# Tuning a helical minibinder for a HEAT repeat protein

The target is a HEAT repeat domain-containing protein from Pseudomonadota, or possibly one domain of it. Its site combines a largely hydrophobic helical surface with an acidic loop.

Target sequence: MLTLLNMIGKSFEELAALFFCEVSDDDDYYDVLACNLAQAHRKQLLPMLDCLSPKRLRAAICGLGLAGVVESEAVILGYLLHTEPLVVAAAIDALRRIGYVDWSGVEPCLHHSSPYVRGAALRFAKAGLRGGALAILREALNDQDAVVRQNALDEMEGLTTASDLEWIMPFLRDESAEVRAAAASLIEAIKR

Starting 64-residue binder: MTDEEEIELMKKAALELIREFQSFLEDNPDASEKEVKEKQKLIKERSENLEEYAKEFLERLKKQ

Computed backbone of the complex, before any changes:
């Protein structure tokens, strides 16, 4: 298991070789490698992004976001148009983490065919629009995919009050256990 | 060949891809965006082949 301490002093080539090899089926392993590459070797990592398979590109984008690599903004924006949904979702999350705030660039992703992309767009909307995101989050409760409804409820924390309980409470009876749990958690947070 | 030796060969192959791309950038500082993208695509295809080999290797290890 690689850790931050095991990566101190390693060259770009040493870390990247591990990143390109399928030595683990644990995505968290590659996210950690990518974060360290982004922290210590971002100048060498950035030109290589389009050299990566979609699976590794997702991890690299995740790492750039976690490491706060603001100079990757323009490159990451380009990945919003990527054909692989996992790459698009990672790009939205990374933009949020590096402090990109332009909702108009992300808003179309609310209608993406992938529920994971729509979920990432909701997280972005809350971070950038704060209270202004509530209407977007409420509409997302109509989404056919439970992942999106769960994300919507999770992101309402801190934006809803007791006056909102009447339209939140029906989700205690949602078909999805995860949505029911998210609704219960949100209601508990409102009552505190 | 031992499993450890096979892992080291895969790492060596990965290093060769990385070094090839880095050398391309160093040797061609005036390369156009199109030329860089074409090189990136070639490296990507080779890296995907290496990942496929490594995935099959990992599956063999799981079945031992």
């Amino acid at each position: 298991m690689l850790t931050l301490l095991n990566m101190i002093g390693k060259s770009f080539e040493e870390l990247a070789a591990l990143f390109f090899c399928e030595v683990s089926d644990d995505d968290d392993y590659y996210d950690v490698l990518a974060c360290n590459l982004a922290q210590a070797h971002r100048k060498q990592l950035l030109p290589m992004l389009d050299c990566l398979s979609p699976k590794r590109l997702r991890a690299a984008i995740c790492g750039l976001g976690l490491a706060g690599v603001v100079e990757s903004e323009a490159v990451i924006l380009g990945y919003l148009l990527h054909t692989e949904p996992l790459v698009v979702a990672a790009a939205i999350d990374a933009l949020r983490r590096i402090g990109y705030v332009d909702w108009s660039g992300v808003e179309p992703c609310l209608h993406h065919s992938s529920p994971y992309v729509r979920g990432a767009a909701l997280r972005f909307a809350k971070a950038g629009l704060r209270g202004g995101a509530l209407a977007i989050l409420r509409e997302a409760l109509n989404d056919q995919d439970a992942v999106v409804r769960q994300n919507a409820l999770d992101e309402m924390e801190g934006l809803t009050t007791a006056s909102d309980l009447e339209w939140i409470m029906p989700f205690l009876r949602d078909e999805s256990a995860e949505v029911r749990a998210a609704a219960a958690s949100l209601i508990e947070a409102i009552k505190r | 060949m031992t499993d450890e030796e096979e892992i080291e060969l895969m790492k060596k192959a990965a290093l060769e891809l990385i070094r090839e791309f880095q050398s391309f950038l160093e040797d061609n500082p005036d390369a156009s965006e199109k030329e860089v993208k074409e090189k990136q695509k070639l490296i990507k295809e080779r890296s995907e082949n290496l990942e496929e080999y490594a995935k099959e290797f990992l599956e063999r290890l799981k079945k031992q």

All structures and binding effects here are predicted by computation rather than measured. Each step mutates the best design so far, and residues belong to the binder unless marked as the target's.

## Around the target's Pro47 and Phe12

Problem 1. In helix 2, Gln40 hydrogen-bonds to the backbone of target Pro47 and touches target Asp50 and Cys51, while Lys44 lies against target Cys51 and Leu52. What does Q40F/K44F do?

Solution. Predicted affinity decreases sharply, and no reliable binding geometry emerges. Phenylalanine cannot supply the hydrogen bond, and two rings may crowd this surface.

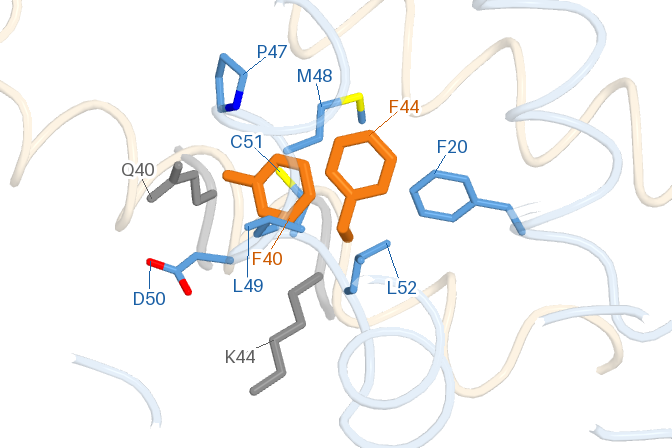
Q40F/K44F overlaid on the earlier pose near target Pro47 and Cys51, with old side chains gray, new ones orange and target residues blue. Here and below, any dashes link polar atoms that lie close in one sampled model; the discussion ignores those that don't recur across predictions.

Problem 2. Leu25 in helix 1 rests on target Pro47, and Ile43 in helix 2 on target Cys51. How does L25M/I43V fare?

Solution. Computed binding goes down. Val43 still reaches target Cys51, but Met25 finds no stable partner, suggesting that the proline contact matters.

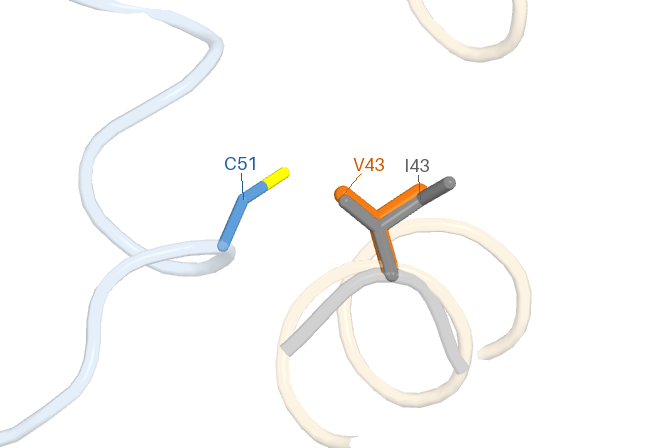
I43V beside target Cys51.

Problem 3. In helix 1, Gln22 touches target Phe12, while Asp27 has no lasting contact. What follows from Q22K/D27E?

Solution. The predicted effect is strongly negative, and the binder's placement becomes uncertain. Position 22 is the likelier cause because it faces the target, though neither mutation is tested alone.

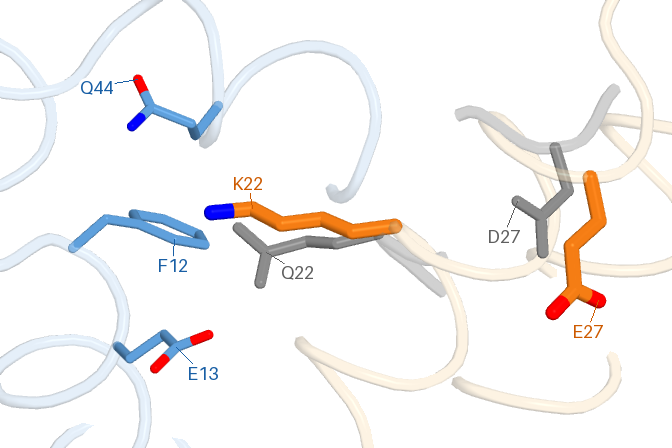
Q22K/D27E overlaid on the earlier pose near target Phe12 and Glu13.

Problem 4. Leu25 meets target Pro47, and Lys55 in helix 2 grazes target Glu22. What about L25Y/K55D?

Solution. The pair is predicted to diminish binding. Tyr25 keeps the proline contact, and Asp55 brushes the target's own Lys55. The ring may fit less well, or added negative charge may be unwelcome near the acidic loop.

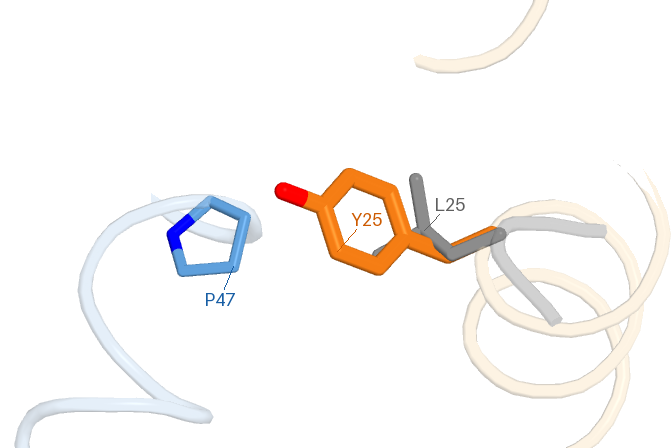
L25Y beside target Pro47.

## The central face of helix 1

Problem 5. Ile18 sits among target Phe12, Ala16, Phe20 and Met48, while Asp3 has no regular partner. How does D3N/I18V affect binding?

Solution. Predicted affinity increases, and both mutations are carried forward. Val18 keeps those neighbours and adds target Glu13, Ala14 gains target Cys21, and Asn3 remains unengaged. A smaller hydrophobic residue may let the helix settle closer, although its effect is not isolated.

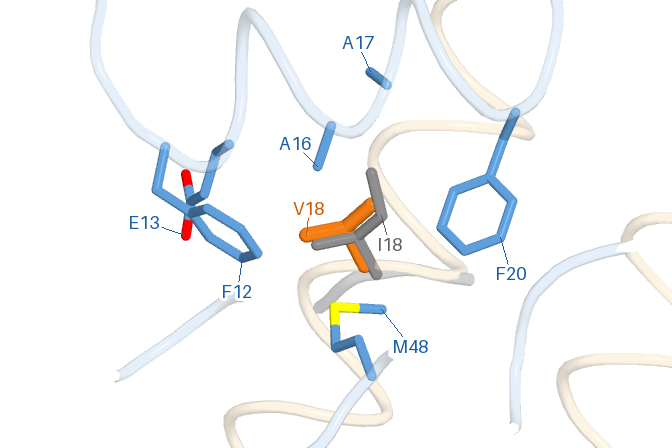
I18V among target Phe12, Ala16, Phe20 and Met48.

Problem 6. Gln22 leans on target Phe12, and Arg46 in helix 2 makes no persistent contact. What does Q22R/R46K bring?

Solution. Computed binding goes down steeply. With no dependable model of the complex, contacts cannot explain why.

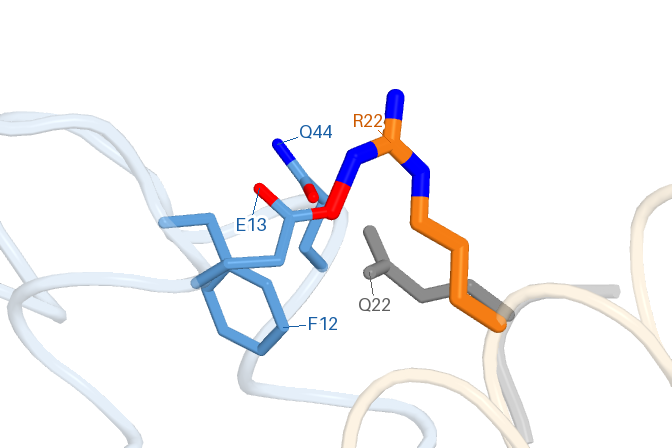
Q22R near target Phe12, Glu13 and Gln44.

Problem 7. Ala14 nestles against target Ala17 and Cys21, and Ile43 against target Cys51. What happens with A14L/I43V?

Solution. Predicted affinity decreases greatly, leaving no clear docking arrangement. Leucine probably overfills alanine's space, though I43V, also present in step 2, may contribute.

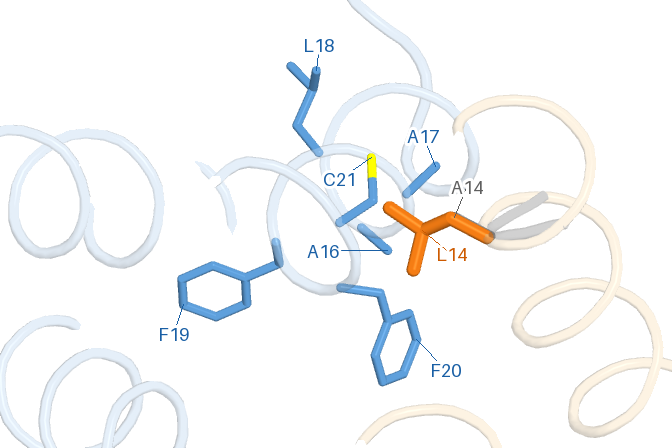
A14L overlaid on the earlier pose near target Ala17, Phe20 and Cys21.

Problem 8. Gln22 contacts target Phe12, while Ala54 in helix 2 skims target Cys21 and Val23. How does Q22R/A54G compare?

Solution. It is predicted to boost binding greatly and becomes the best design so far. Arg22 retains target Phe12 and forms a salt bridge with target Glu13, while Gly54 grazes target Glu22. Lys11, Ala14 and Glu51 gain target Leu18, Phe20 and Cys21, respectively.

Q22R also appeared in step 6, so arginine alone guarantees nothing. Removing the methyl group at position 54 may allow a closer fit that suits it.

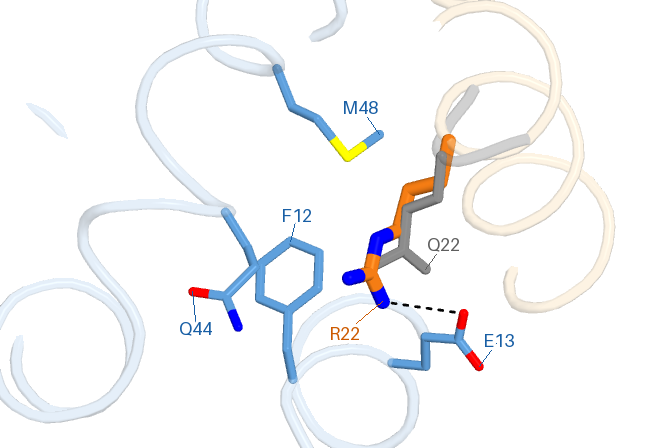
Q22R near target Phe12, Glu13 and Met48.

## The acidic loop and neighbouring hydrophobic patch

Problem 9. Ile7 in helix 1 touches target Val23, and Gly54 only just reaches target Glu22. What does I7G/G54L do?

Solution. The predicted effect is strongly negative, with no trustworthy placement. Gly7 gives up a hydrophobic side chain, and Leu54 may collide with the loop.

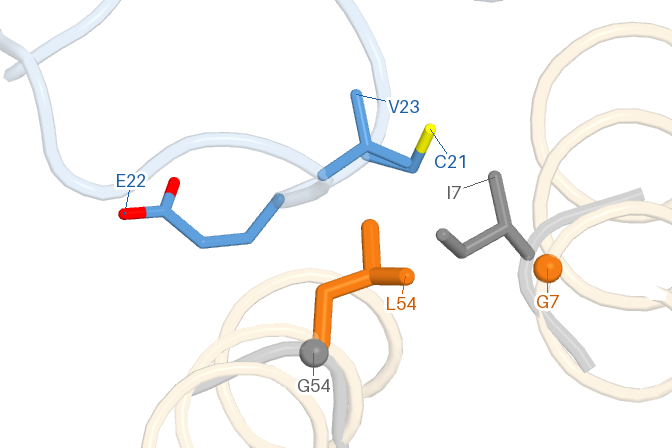
I7G/G54L overlaid on the earlier pose near target Cys21, Glu22 and Val23.

Problem 10. Met10 in helix 1 skims target Cys21 through Val23, while Leu58 in helix 2 lies along target Glu22 through Asp25. How does M10Y/L58K fare?

Solution. Computed binding goes down. Both new residues hydrogen-bond to the loop's backbone, and Lys58 forms salt bridges with target Glu22 and Asp25. However, Lys11 loses target Leu18, and Ala14 loses target Phe20 and Cys21. Those losses may outweigh the polar bonds and some new packing elsewhere.

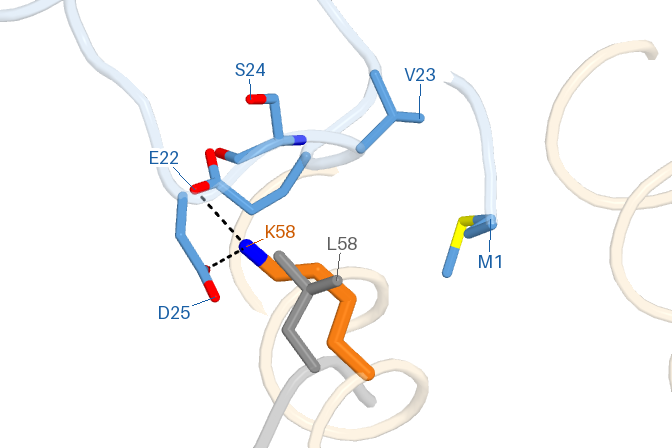
L58K beside target Glu22 through Asp25.

Problem 11. Val18 meets target Glu13, Ala16, Phe20 and Met48, and Glu48 in helix 2 touches target Ser53. What follows from V18S/E48K?

Solution. Predicted affinity decreases sharply, and the bound arrangement is unresolved. Polar serine probably suits the hydrophobic patch poorly, though the charge reversal could also matter.

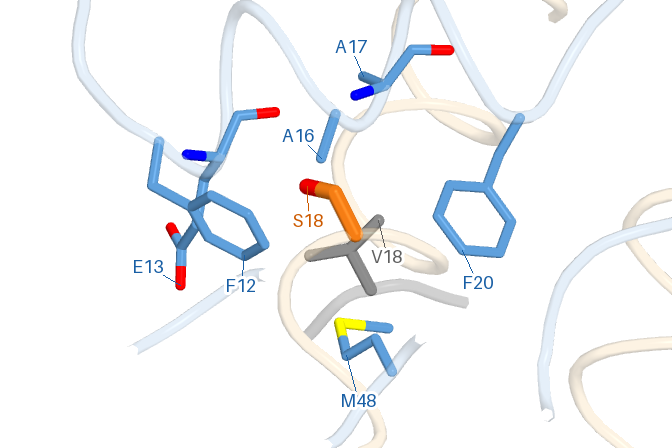
V18S overlaid on the earlier pose near target Ala16, Phe20 and Met48.

Problem 12. Met10 lightly touches the target's loop, and Ser47 in helix 2 sits against target Phe20. What about M10Y/S47L?

Solution. The pair is predicted to diminish binding greatly. Tyr10 again hydrogen-bonds to the backbone of target Glu22, and Leu47 keeps target Phe20, but Ala14 loses target Ala17, Phe20 and Cys21. The added bulk may prop helix 1 away.

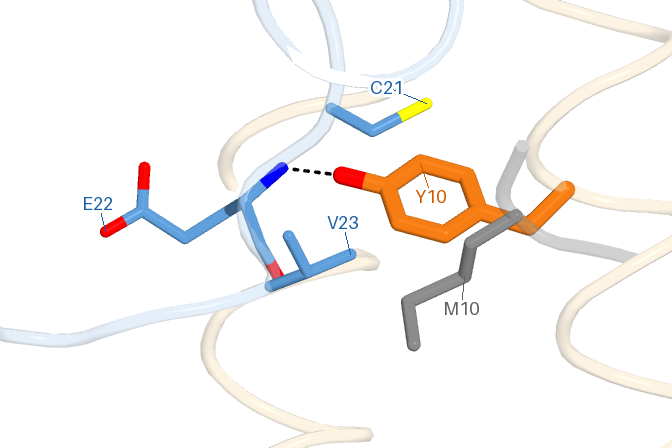
M10Y beside target Cys21, Glu22 and Val23.

## Polar contacts along both helices

Problem 13. Ile7 rests on target Val23. Glu51 touches target Cys21, hydrogen-bonds to target Ser53 and forms a salt bridge with target Arg56. What does I7P/E51R change?

Solution. Computed binding goes far down. Pro7 loses the valine contact and may distort its helix. Arg51 keeps the hydrogen bond and pairs with target Glu22, but sits close to target Arg56, which probably repels it.

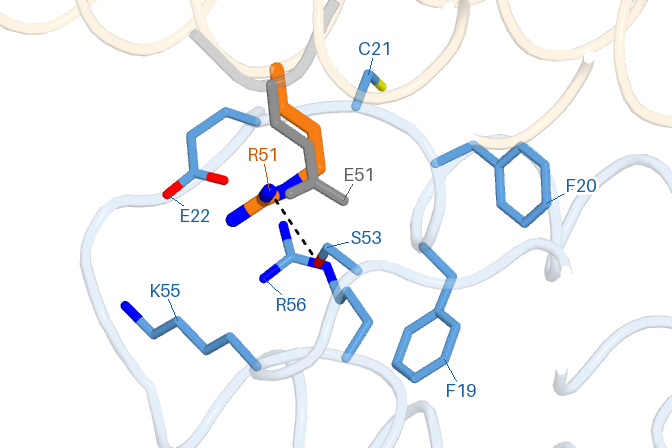
E51R near target Glu22, Ser53 and Arg56.

Problem 14. Leu15 in helix 1 lies across target Glu13 and Ala17, and Leu50 in helix 2 contacts target Cys21. How does L15A/L50F perform?

Solution. The predicted effect is strongly negative. Both new residues make only glancing contacts, and Glu51 loses its salt bridge. Ala15 seems too short, while Phe50 may disturb its neighbours.

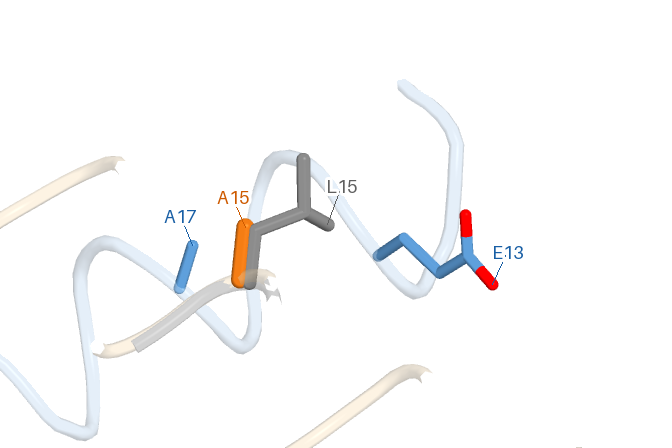
L15A beside target Glu13 and Ala17.

Problem 15. Arg22 engages target Phe12 and Glu13, and Gln40 hydrogen-bonds to the backbone of target Pro47. What happens with R22V/Q40V?

Solution. Predicted affinity decreases steeply. Val22 scarcely reaches the target, while Val40 still touches target Asp50 and Cys51. Losing the salt bridge and hydrogen bond is a plausible cause, and Phe21 also parts from target Pro47.

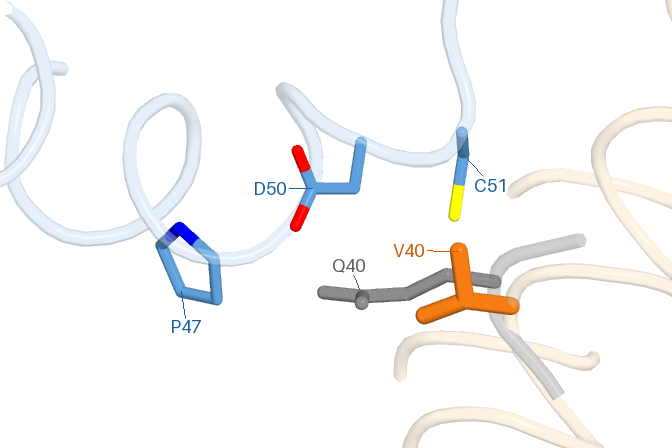
Q40V near target Pro47, Asp50 and Cys51.

Problem 16. Gly54 brushes target Glu22, and Leu58 follows the acidic loop. What does G54S/L58K do?

Solution. Computed binding goes down sharply. Ser54 touches target Cys21 and Glu22, and Lys58 again pairs with target Glu22 and Asp25. Lys11 and Ala14 lose the same contacts as in step 10, suggesting that the shared lysine shifts the binder, though serine may add crowding.

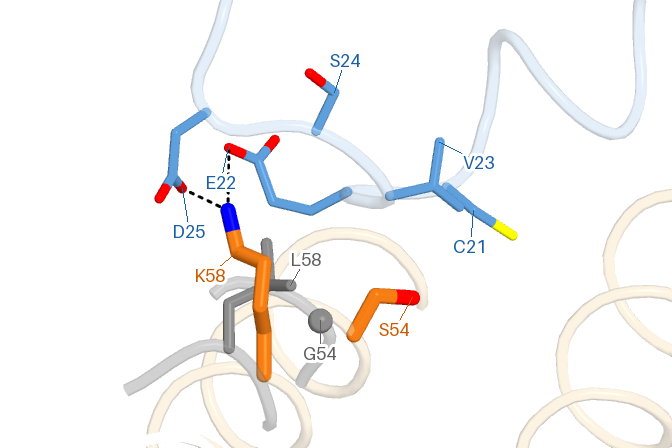
G54S/L58K beside target Cys21 through Asp25.

## The whole interface

The best design comes from step 8. It carries D3N/I18V/Q22R/A54G, has a confidently modelled interface and is predicted to bind far better than the start.

Final sequence: MTNEEEIELMKKAALELVREFRSFLEDNPDASEKEVKEKQKLIKERSENLEEYGKEFLERLKKQ

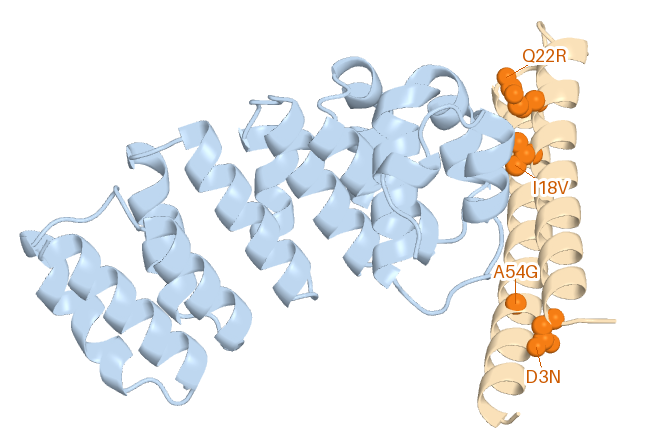
The final complex, with the target pale blue, the binder pale orange and changed side chains as orange spheres.

Because mutations came in pairs, preferences at single positions remain inferences. On helix 1, the predictions favor compact Ala14 and Val18 against the hydrophobic patch, flanked by nonpolar Ile7, Leu15, Phe21 and Leu25, with Arg19 and Arg22 pairing with target Glu13. On helix 2, they favor hydrogen-bonding Gln40, small residues at 47 and 54, acidic Glu51 facing target Arg56, and leucines at 50 and 58.

The predictions disfavor bulk at 14, 47 or 54, a polar residue at 18, shortened side chains at 7, 15 or 22, and new salt bridges to the loop that come at the expense of close packing around Ala14.